The starting design is a 125-residue nanobody (VHH) modelled against an HTH cro/C1-type domain-containing protein.

Target sequence: MNVPTDIQIINDAEGNPAFVVIPYSQYVAQKLEPELIPHEVVSRIVNGATPIRAWREHLNLTQDDVAKRLGISQPAFAQQESVAKPRRATREKIAAAFGIHADQLEL

Starting nanobody: EVQLVESGGGLVQPGGSLRLSCAASRFNSTILWEYWVRQAPGKGLEWVSEIKQDGSTIKYPDSVKGRFTISRDNAKNTLYLQMNSLRPEDTAVYYCAAFFVYYDSDGRPKNKIYRGQGTLVTVSS

The two are predicted to dock like this:
């Protein structure tokens, strides 16, 4: 998990985030890299892998490795991995186990 | 967003040729890679061609190399797949797909893949 530096969030009157203030160089670097899906992962998806399987294989993790990180059995993870369009809650949990952003598991 | 519409499928005899088209439209998006994939009855997806947006990389698996040619007409924003020397095992629904980048409301880049609805190619003796 990356902890951003030099980021300020300004909320609106209701307490919702309205603005983010970051250095321009950080903004440019962030726009170009952190939430993009590597082409290697995309190639696996194009060849029929689910997003979760594509990322797991790209990261060189076994199903058992990920199941241990999630605190579930390997067969339970295998079932979750087989889903073509995982729900948001599932994407968030598995993205954390992969060390990626949940948006990188969104089709 | 990107939308893709395939056309040009049909019935063709072995040894014949067919040209598939994929018309692309996009809104606030830049295509990075385009693909043709196919799904034979009862089978999983099989990649059959890819092309990088700038034309610098074009690849095929051995199963179609030398018979299929991917190309792009930038003026028409259309992707093509020329299929020659067709065999019964080429029978499948053929999809085009695009890997693209777009910017969310916060100006952050995101990328996605979209696959069209497909066009059926039947190769029968």
């Amino acid at each position: 998990m990356n902890v951003p530096t030099d980021i300020q969030i300004i909320n609106d009157a209701e307490g919702n985030p309205a603005f983010v203030v970051i250095p321009y160089s950080q903004y440019v670097a962030q726009k170009l890299e952190p939430e993009l899906i590597p082409h290697e992962v995309v190639s696996r998806i194009v060849n029929g892998a689910t997003p979760i399987r594509a990322w797991r294989e790209h990261l060189n993790l076994t199903q058992d490795d990920v199941a241990k990180r999630l605190g579930i059995s390997q067969p339970a993870f295998a079932q979750q991995e087989s889903v073509a369009k995982p729900r948001r809650a599932t994407r968030e949990k598995i993205a954390a186990a992969f060390g990626i952003h949940a948006d990188q598991l969104e089709l | 967003e990107v939308q893709l519409v395939e056309s040009g499928g049909g019935l063709v005899q072995p040894g014949g040729s067919l040209r598939l088209s994929c018309a692309a439209s996009r809104f606030n998006s830049t295509i990075l890679w385009e693909y043709w994939v196919r799904q034979a009855p009862g089978k999983g997806l099989e990649w059959v061609s890819e092309i990088k947006q700038d034309g610098s990389t074009i690849k095929y698996p051995d199963s179609v190399k030398g018979r299929f040619t991917i190309s792009r007409d930038n003026a028409k924003n259309t992707l093509y797949l020329q299929m020659n020397s067709l065999r019964p095992e080429d029978t499948a629904v053929y999809y085009c797909a695009a890997f693209f980048v777009y910017y969310d409301s916060d100006g952050r880049p995101k990328n996605k893949i979209y696959r069209g609805q497909g066009t059926l190619v039947t190769v029968s003796s």

Residues are numbered sequentially along each chain, not by an antibody scheme. All structures and effects on binding here are computed, reflecting a prediction model's assessment of the interface rather than any measurement.

The nanobody sits against the target helix bearing His39, Val42, Ile45 and Val46. From CDR1, Trp33 and Tyr35 meet the histidine, while the binder's Tyr35, Val37, Phe99 and Ile113 cover the aliphatic side chains. Framework Trp47 makes a backbone hydrogen bond with target Asn47, and Asn111 in CDR3 holds the adjoining target loop at Leu36 and Ile37. Each step makes one or more swaps in the template, the best design so far.

## Step 1: Positions 35, 101 and 113

The swaps are Tyr35 to His, Val101 to Leu and Ile113 to Thr. Tyr35 hydrogen-bonds to target His39 and lies against Val42 and Val46, Ile113 covers target Ile45 and Val46, and Val101 has no regular partner.

The combination is predicted to impair binding. The variant cannot be placed reliably, but reduced hydrophobic cover over the helix is a plausible cause.

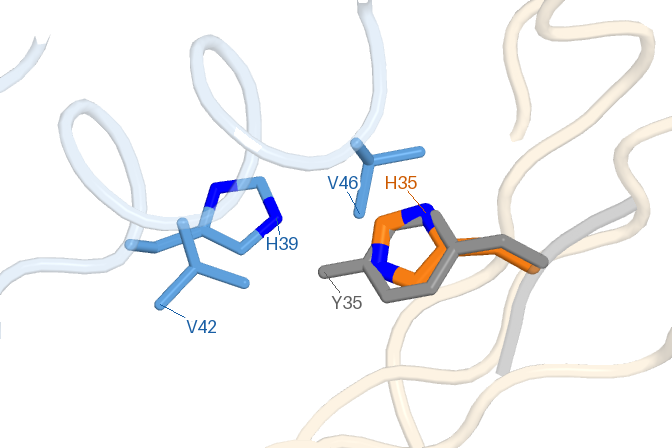
Tyr35 to His, with the old side chain gray, the new one orange, and target His39, Val42 and Val46 blue. Dashes in these pictures mark polar contacts in a single prediction; some don't hold up in repeat predictions, and the text doesn't count them.

## Step 2: Positions 33, 107 and 109

This step changes Trp33 to Asn, Gly107 to Val and Pro109 to His. Trp33 rests on target His39, Pro109 grazes target Leu32 and Leu36, and Gly107 makes no lasting contact.

Computed binding goes down sharply, and the pose becomes uncertain. Either the lost indole or a reshaped CDR3 could be responsible.

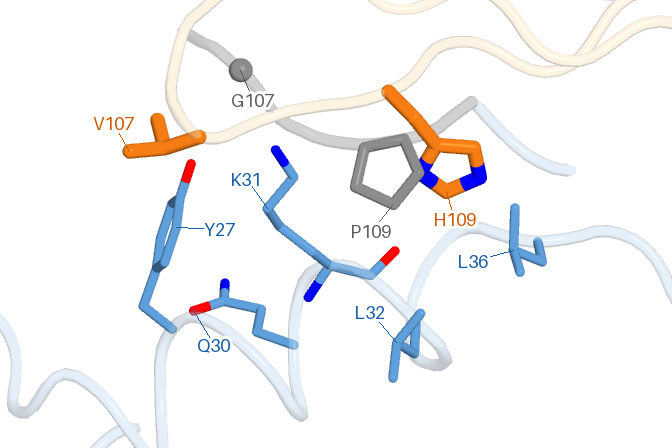
Pro109 to His and Gly107 to Val, overlaid on the earlier pose, with target Tyr27, Gln30, Lys31, Leu32 and Leu36.

## Step 3: Positions 35, 50 and 112

Tyr35 to Asn comes with Glu50 to Arg and Lys112 to Gly. Tyr35 sits on the target helix, while Glu50 only brushes target His39 and Ser43, and Lys112 skims target Leu107.

The result is a large predicted loss. No dependable pose emerges; the missing tyrosine ring is a suspect, though this step cannot separate the swaps.

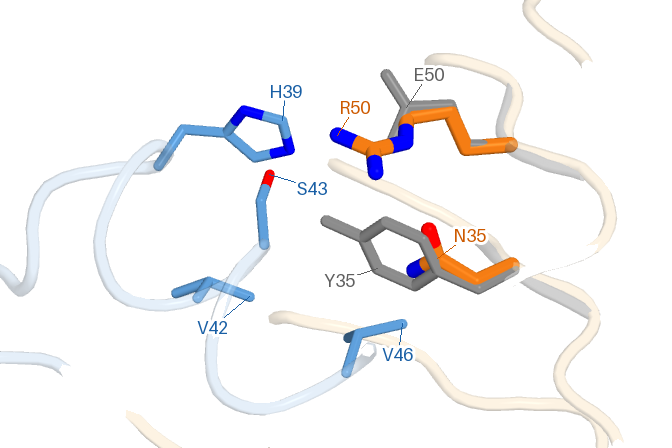
Tyr35 to Asn and Glu50 to Arg, overlaid on the earlier pose, with target His39, Val42, Ser43 and Val46.

## Step 4: Position 53

Gln53 to Trp replaces a CDR2 residue that has no consistent target contact.

The swap is predicted to be tolerated, without benefit, and is not kept. The pose shifts, but the tryptophan finds no stable partner either, which probably explains the indifference.

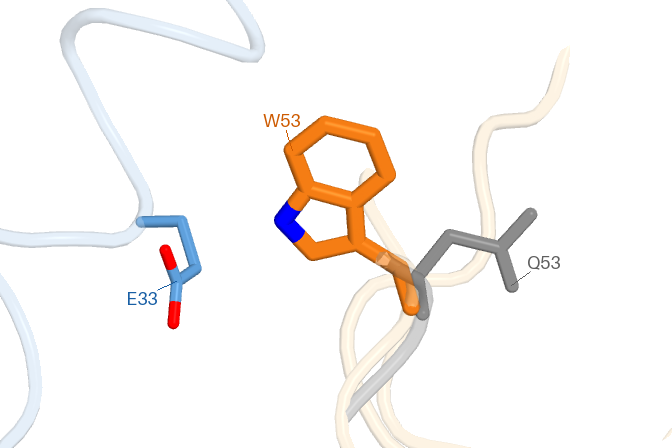
Gln53 to Trp near target Glu33, with the old binder superimposed on the new pose.

## Step 5: Position 35

Tyr35 to Asn is now made alone, removing the side chain that spans target His39, Val42 and Val46.

It is predicted to be severely damaging, and the nanobody has no clear placement. Asparagine can hydrogen-bond, but is probably too short to reach the histidine and too polar to cover the valines. This swap could by itself account for step 3.

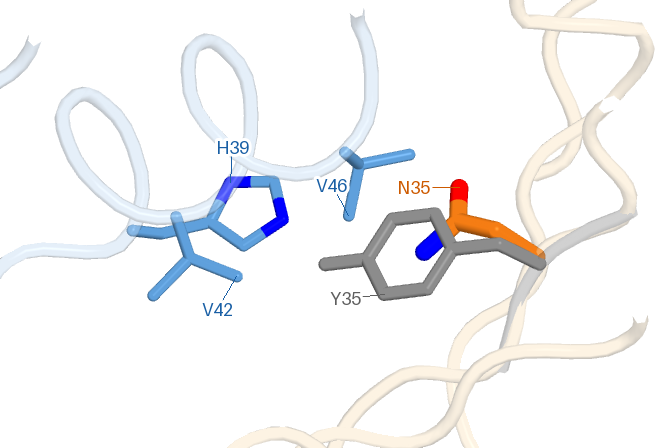
Tyr35 to Asn, overlaid on the earlier pose, with target His39, Val42 and Val46.

## Step 6: Positions 50, 99 and 107

The swaps are Glu50 to Arg, Phe99 to Leu and Gly107 to Pro. Phe99 presses on target Val42, Glu50 lightly meets target His39 and Ser43, and Gly107 has no regular partner.

Together they are expected to hurt, so the starting design remains the template. Without a trustworthy pose, the smaller side chain, reversed charge and stiffened loop all remain possible causes.

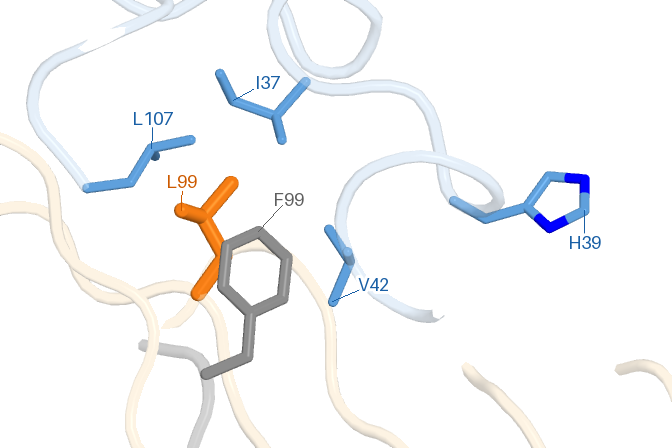
Phe99 to Leu among target Ile37, His39, Val42 and Leu107.

## Step 7: Positions 30, 99 and 111

This step changes Thr30 to Ile, Phe99 to Tyr and Asn111 to Gln. Thr30 makes no lasting contact, Phe99 touches target Val42, and Asn111 lies against target Leu36 and Ile37, hydrogen-bonding to the latter's backbone.

The set is predicted to improve binding and becomes the template. In a shifted pose, those contacts persist, while Tyr99 adds a hydrogen bond to the backbone of target Ile37 and Gln111 to that of target Glu35. Ile30 stays unengaged. A better grip on the loop's main chain is the likely reason, although no swap is isolated.

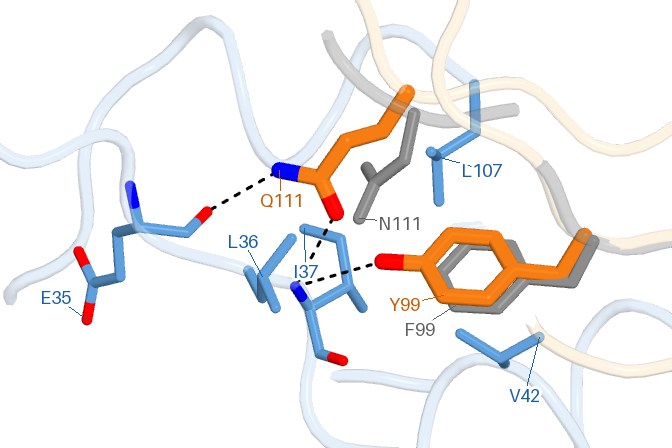
Asn111 to Gln and Phe99 to Tyr with target Glu35, Leu36, Ile37 and Val42, the old binder superimposed on the new pose.

## Step 8: Position 109

Pro109 to Arg alters a CDR3 residue with no consistent contact in this template.

Computed binding is essentially unchanged, and the proline stays. As the pose shifts, Arg109 leans on target Leu32 and forms a salt bridge with Glu35, and binder Tyr35 settles against target His39. The cost of desolvating and ordering arginine may cancel what these contacts offer.

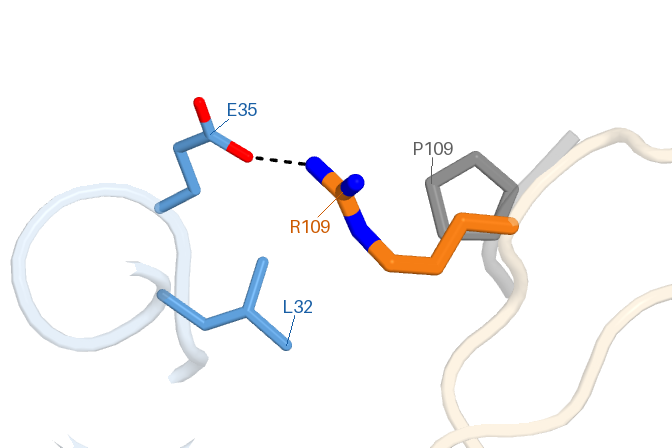
Pro109 to Arg beside target Leu32 and Glu35, with the old binder superimposed on the new pose.

## Step 9: Positions 29, 53 and 110

Ser29 to Gly, Gln53 to Trp and Lys110 to Arg all replace residues lacking a regular target partner.

This is a predicted gain, and all three enter the template. Trp53 now rests on target Ser25 and Gln26, Arg110 forms salt bridges with target Asp103 and Glu106, and Gly29 stays free. Binder Ala97, Tyr99 and Lys112 gain packing against target Val46, Ile37 and Leu107, respectively. The wider footprint probably helps, but the tryptophan was neutral alone on the starting design, and credit cannot be assigned.

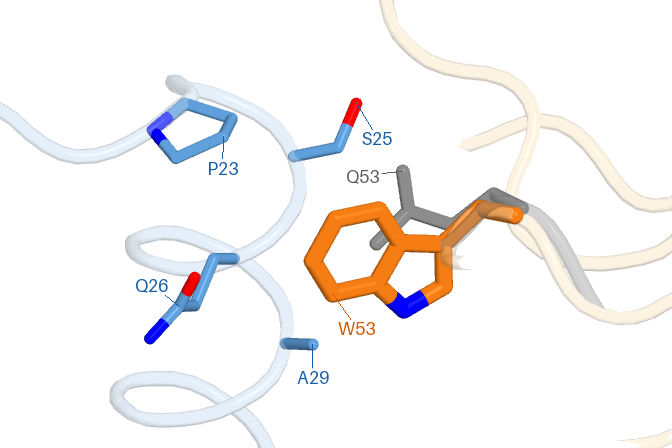
Gln53 to Trp with target Pro23, Ser25, Gln26 and Ala29, the old binder superimposed on the new pose.

## Step 10: Positions 30, 99 and 109

The swaps are Ile30 to Arg, Tyr99 to Asn and Pro109 to Arg. By now Ile30 touches target Tyr24, Ser25 and Val28, and Pro109 target Leu32. Tyr99 contacts target Val42 and Ile37, bonding to the latter's backbone.

Computed binding falls steeply. In the altered pose, Arg30 has no stable partner, Asn99 retains only target Val42, and Arg109 grazes target Gln30 and Leu36. Binder Ile113 picks up target Val46, but Trp53 loses its packing and Gln111 its bond to target Glu35. Giving up nonpolar surface and a backbone anchor probably unsettles the wider interface.

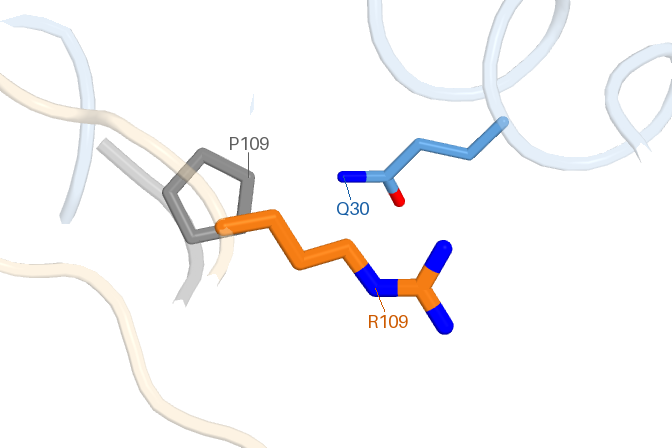
Pro109 to Arg near target Gln30, with the old binder superimposed on the new pose.

## Step 11: Position 109

Pro109 to Leu is the only swap, at a site touching target Leu32.

It is predicted to be advantageous and is carried forward. Leu109 lies against both Leu32 and Glu35 of the target. Arginine reached the same residues on an earlier template without benefit, suggesting that nonpolar fit matters more here than charge pairing.

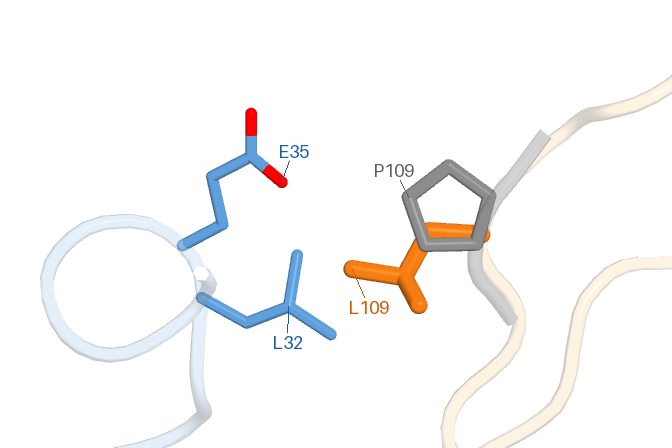
Pro109 to Leu beside target Leu32 and Glu35.

## Step 12: Positions 100, 104 and 106

Phe100 to Asn, Asp104 to Leu and Asp106 to Ser change CDR3 residues that make no lasting target contact.

The set is predicted to be neutral and is not adopted. Binder Val101 gains contact with target Leu36, but the new side chains stay unengaged, which may be why their chemistry matters little.

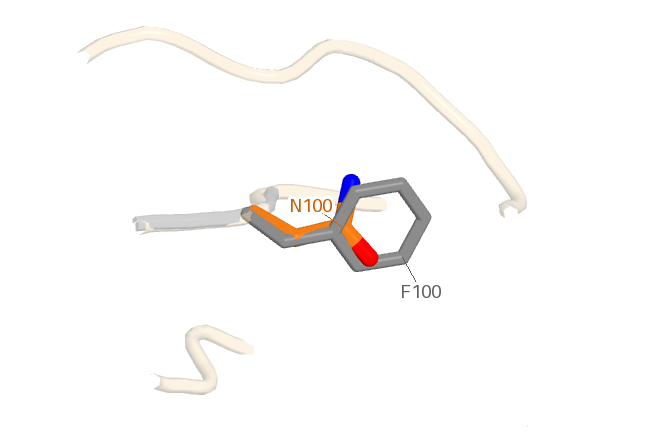
Phe100 to Asn, with no target residue near enough to draw.

## Step 13: Position 106

Asp106 to Ser is made alone, at a site without a regular partner.

Computed binding holds level, and the template stands. Serine does not engage the target either, so this charge appears dispensable.

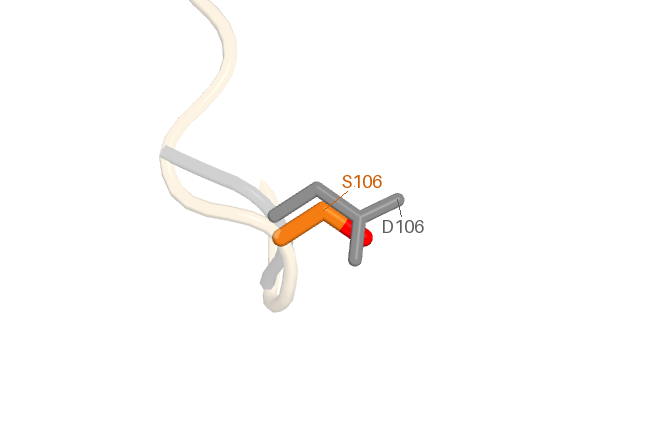
Asp106 to Ser, with no target residue within drawing range.

## Step 14: Positions 35, 53 and 109

This step changes Tyr35 to His, Trp53 to Ser and Leu109 to Thr. On the target, the tyrosine holds His39, Val42 and Val46, the tryptophan covers Ser25, Gln26 and Ala29, and the leucine meets Leu32 and Glu35.

The swaps are expected to hurt. His35 keeps only target Val46, Thr109 only target Leu32, and Ser53 disengages. Binder Glu50 now hydrogen-bonds to target His39, apparently too little to offset the packing lost with smaller side chains.

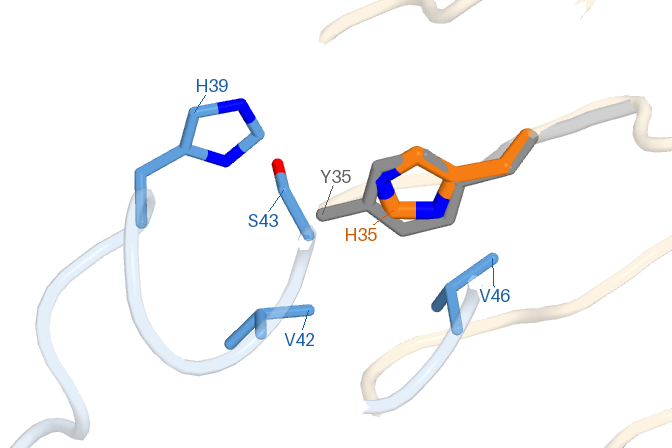
Tyr35 to His with target His39, Val42, Ser43 and Val46.

## Step 15: Positions 32 and 53

The binder's swaps are Leu32 to Tyr and Trp53 to Tyr. Its Leu32 touches target Leu36, while Trp53 lies over target Ser25, Gln26 and Ala29.

Computed binding goes up, and both join the template. Tyr32 spans target Ala29 and Leu36, Tyr53 keeps only Ala29, and binder Val101 gains target Leu36. Bridging helix and loop with Tyr32 may be what helps, but either swap could contribute.

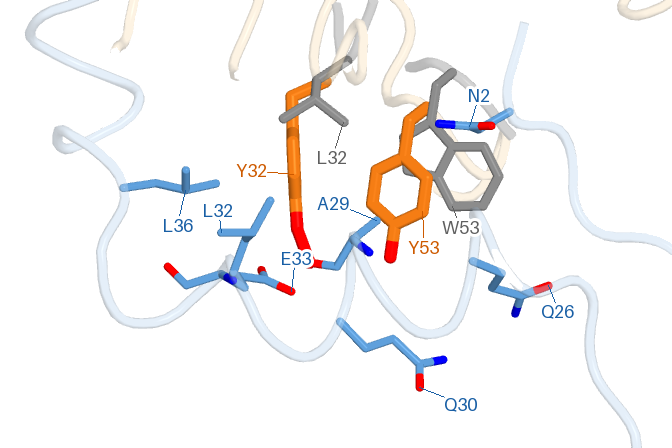
Binder Trp53 to Tyr and Leu32 to Tyr, with target residues including Gln26, Ala29, Glu33 and Leu36.

## Step 16: Positions 35 and 54

Tyr35 to Asn is paired with Asp54 to Ile. Tyr35 still engages target His39, Val42 and Val46, whereas Asp54 has no consistent contact.

The pair is predicted to impair binding. Asn35 merely skims target Val46, Trp47 loses its bond to target Asn47, and Tyr53 leaves target Ala29. Binder Ile54, Trp33 and Lys52 gain contacts with target Glu33, Val42 and His39, respectively, but these seem unable to replace the tyrosine.

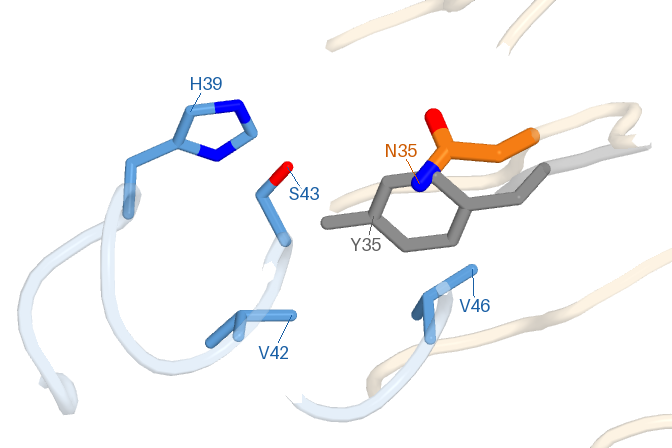
Tyr35 to Asn with target His39, Val42, Ser43 and Val46.

## Step 17: Positions 31, 35 and 111

The swaps are Ile31 to Ser, Tyr35 to Asn and Gln111 to Met. Ile31 has no regular partner, Tyr35 grips the helix as before, and Gln111 touches target Leu36 while bonding to the backbone of Glu35 and Ile37.

A large predicted loss follows, with a shift in pose. Ser31 stays free, Asn35 keeps only target Val46, and Met111 only target Leu36. Binder Glu50 bonds to target His39, but Tyr99 loses its backbone bond, and Tyr103 and Leu109 part from target Leu32 and Glu35, respectively. The helix and loop anchors probably weaken together.

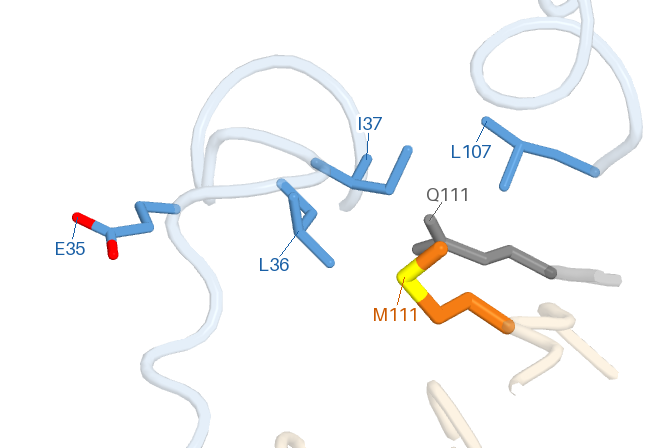
Gln111 to Met with target Glu35, Leu36, Ile37 and Leu107.

## What the target favors

The best design is the template from step 15, predicted to bind far better than the start, with a confidently modelled interface. It carries Ser29 to Gly, Thr30 to Ile, Leu32 to Tyr, Gln53 to Tyr, Phe99 to Tyr, Pro109 to Leu, Lys110 to Arg and Asn111 to Gln.

Final nanobody: EVQLVESGGGLVQPGGSLRLSCAASRFNGIIYWEYWVRQAPGKGLEWVSEIKYDGSTIKYPDSVKGRFTISRDNAKNTLYLQMNSLRPEDTAVYYCAAYFVYYDSDGRLRQKIYRGQGTLVTVSS

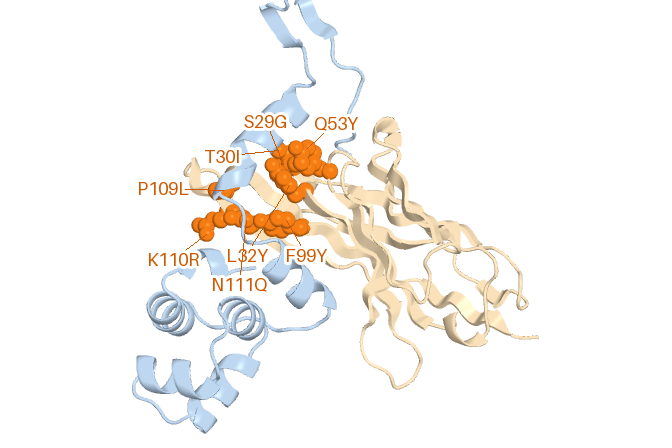
The final complex, with the target pale blue, the binder pale orange and side chains that differ from the start as orange spheres.

The predictions favor tyrosine at binder position 35, where it both bonds to target His39 and covers Val42 and Val46, flanked by the binder's Trp33 and Ile113. Along the target loop from Glu35 to Ile37, they favor side chains that can reach and hydrogen-bond to the backbone, as Tyr99 and Gln111 do.

Around this core, leucine at binder position 109 is a predicted gain on its own. Support for Ile30, Tyr32 and Tyr53 around target Ala29, and for Arg110 opposite the target's acidic Asp103 and Glu106, comes from combined swaps and is less certain. Binder Arg108 and Lys112 also pair with that acidic patch.

Swaps at binder positions 100, 104 and 106 make little computed difference, and a new salt bridge need not bring a gain. The predictions argue against shrinking the contacting aromatics or removing the groups that bond to the target's backbone, and most clearly against replacing Tyr35 with a short polar residue.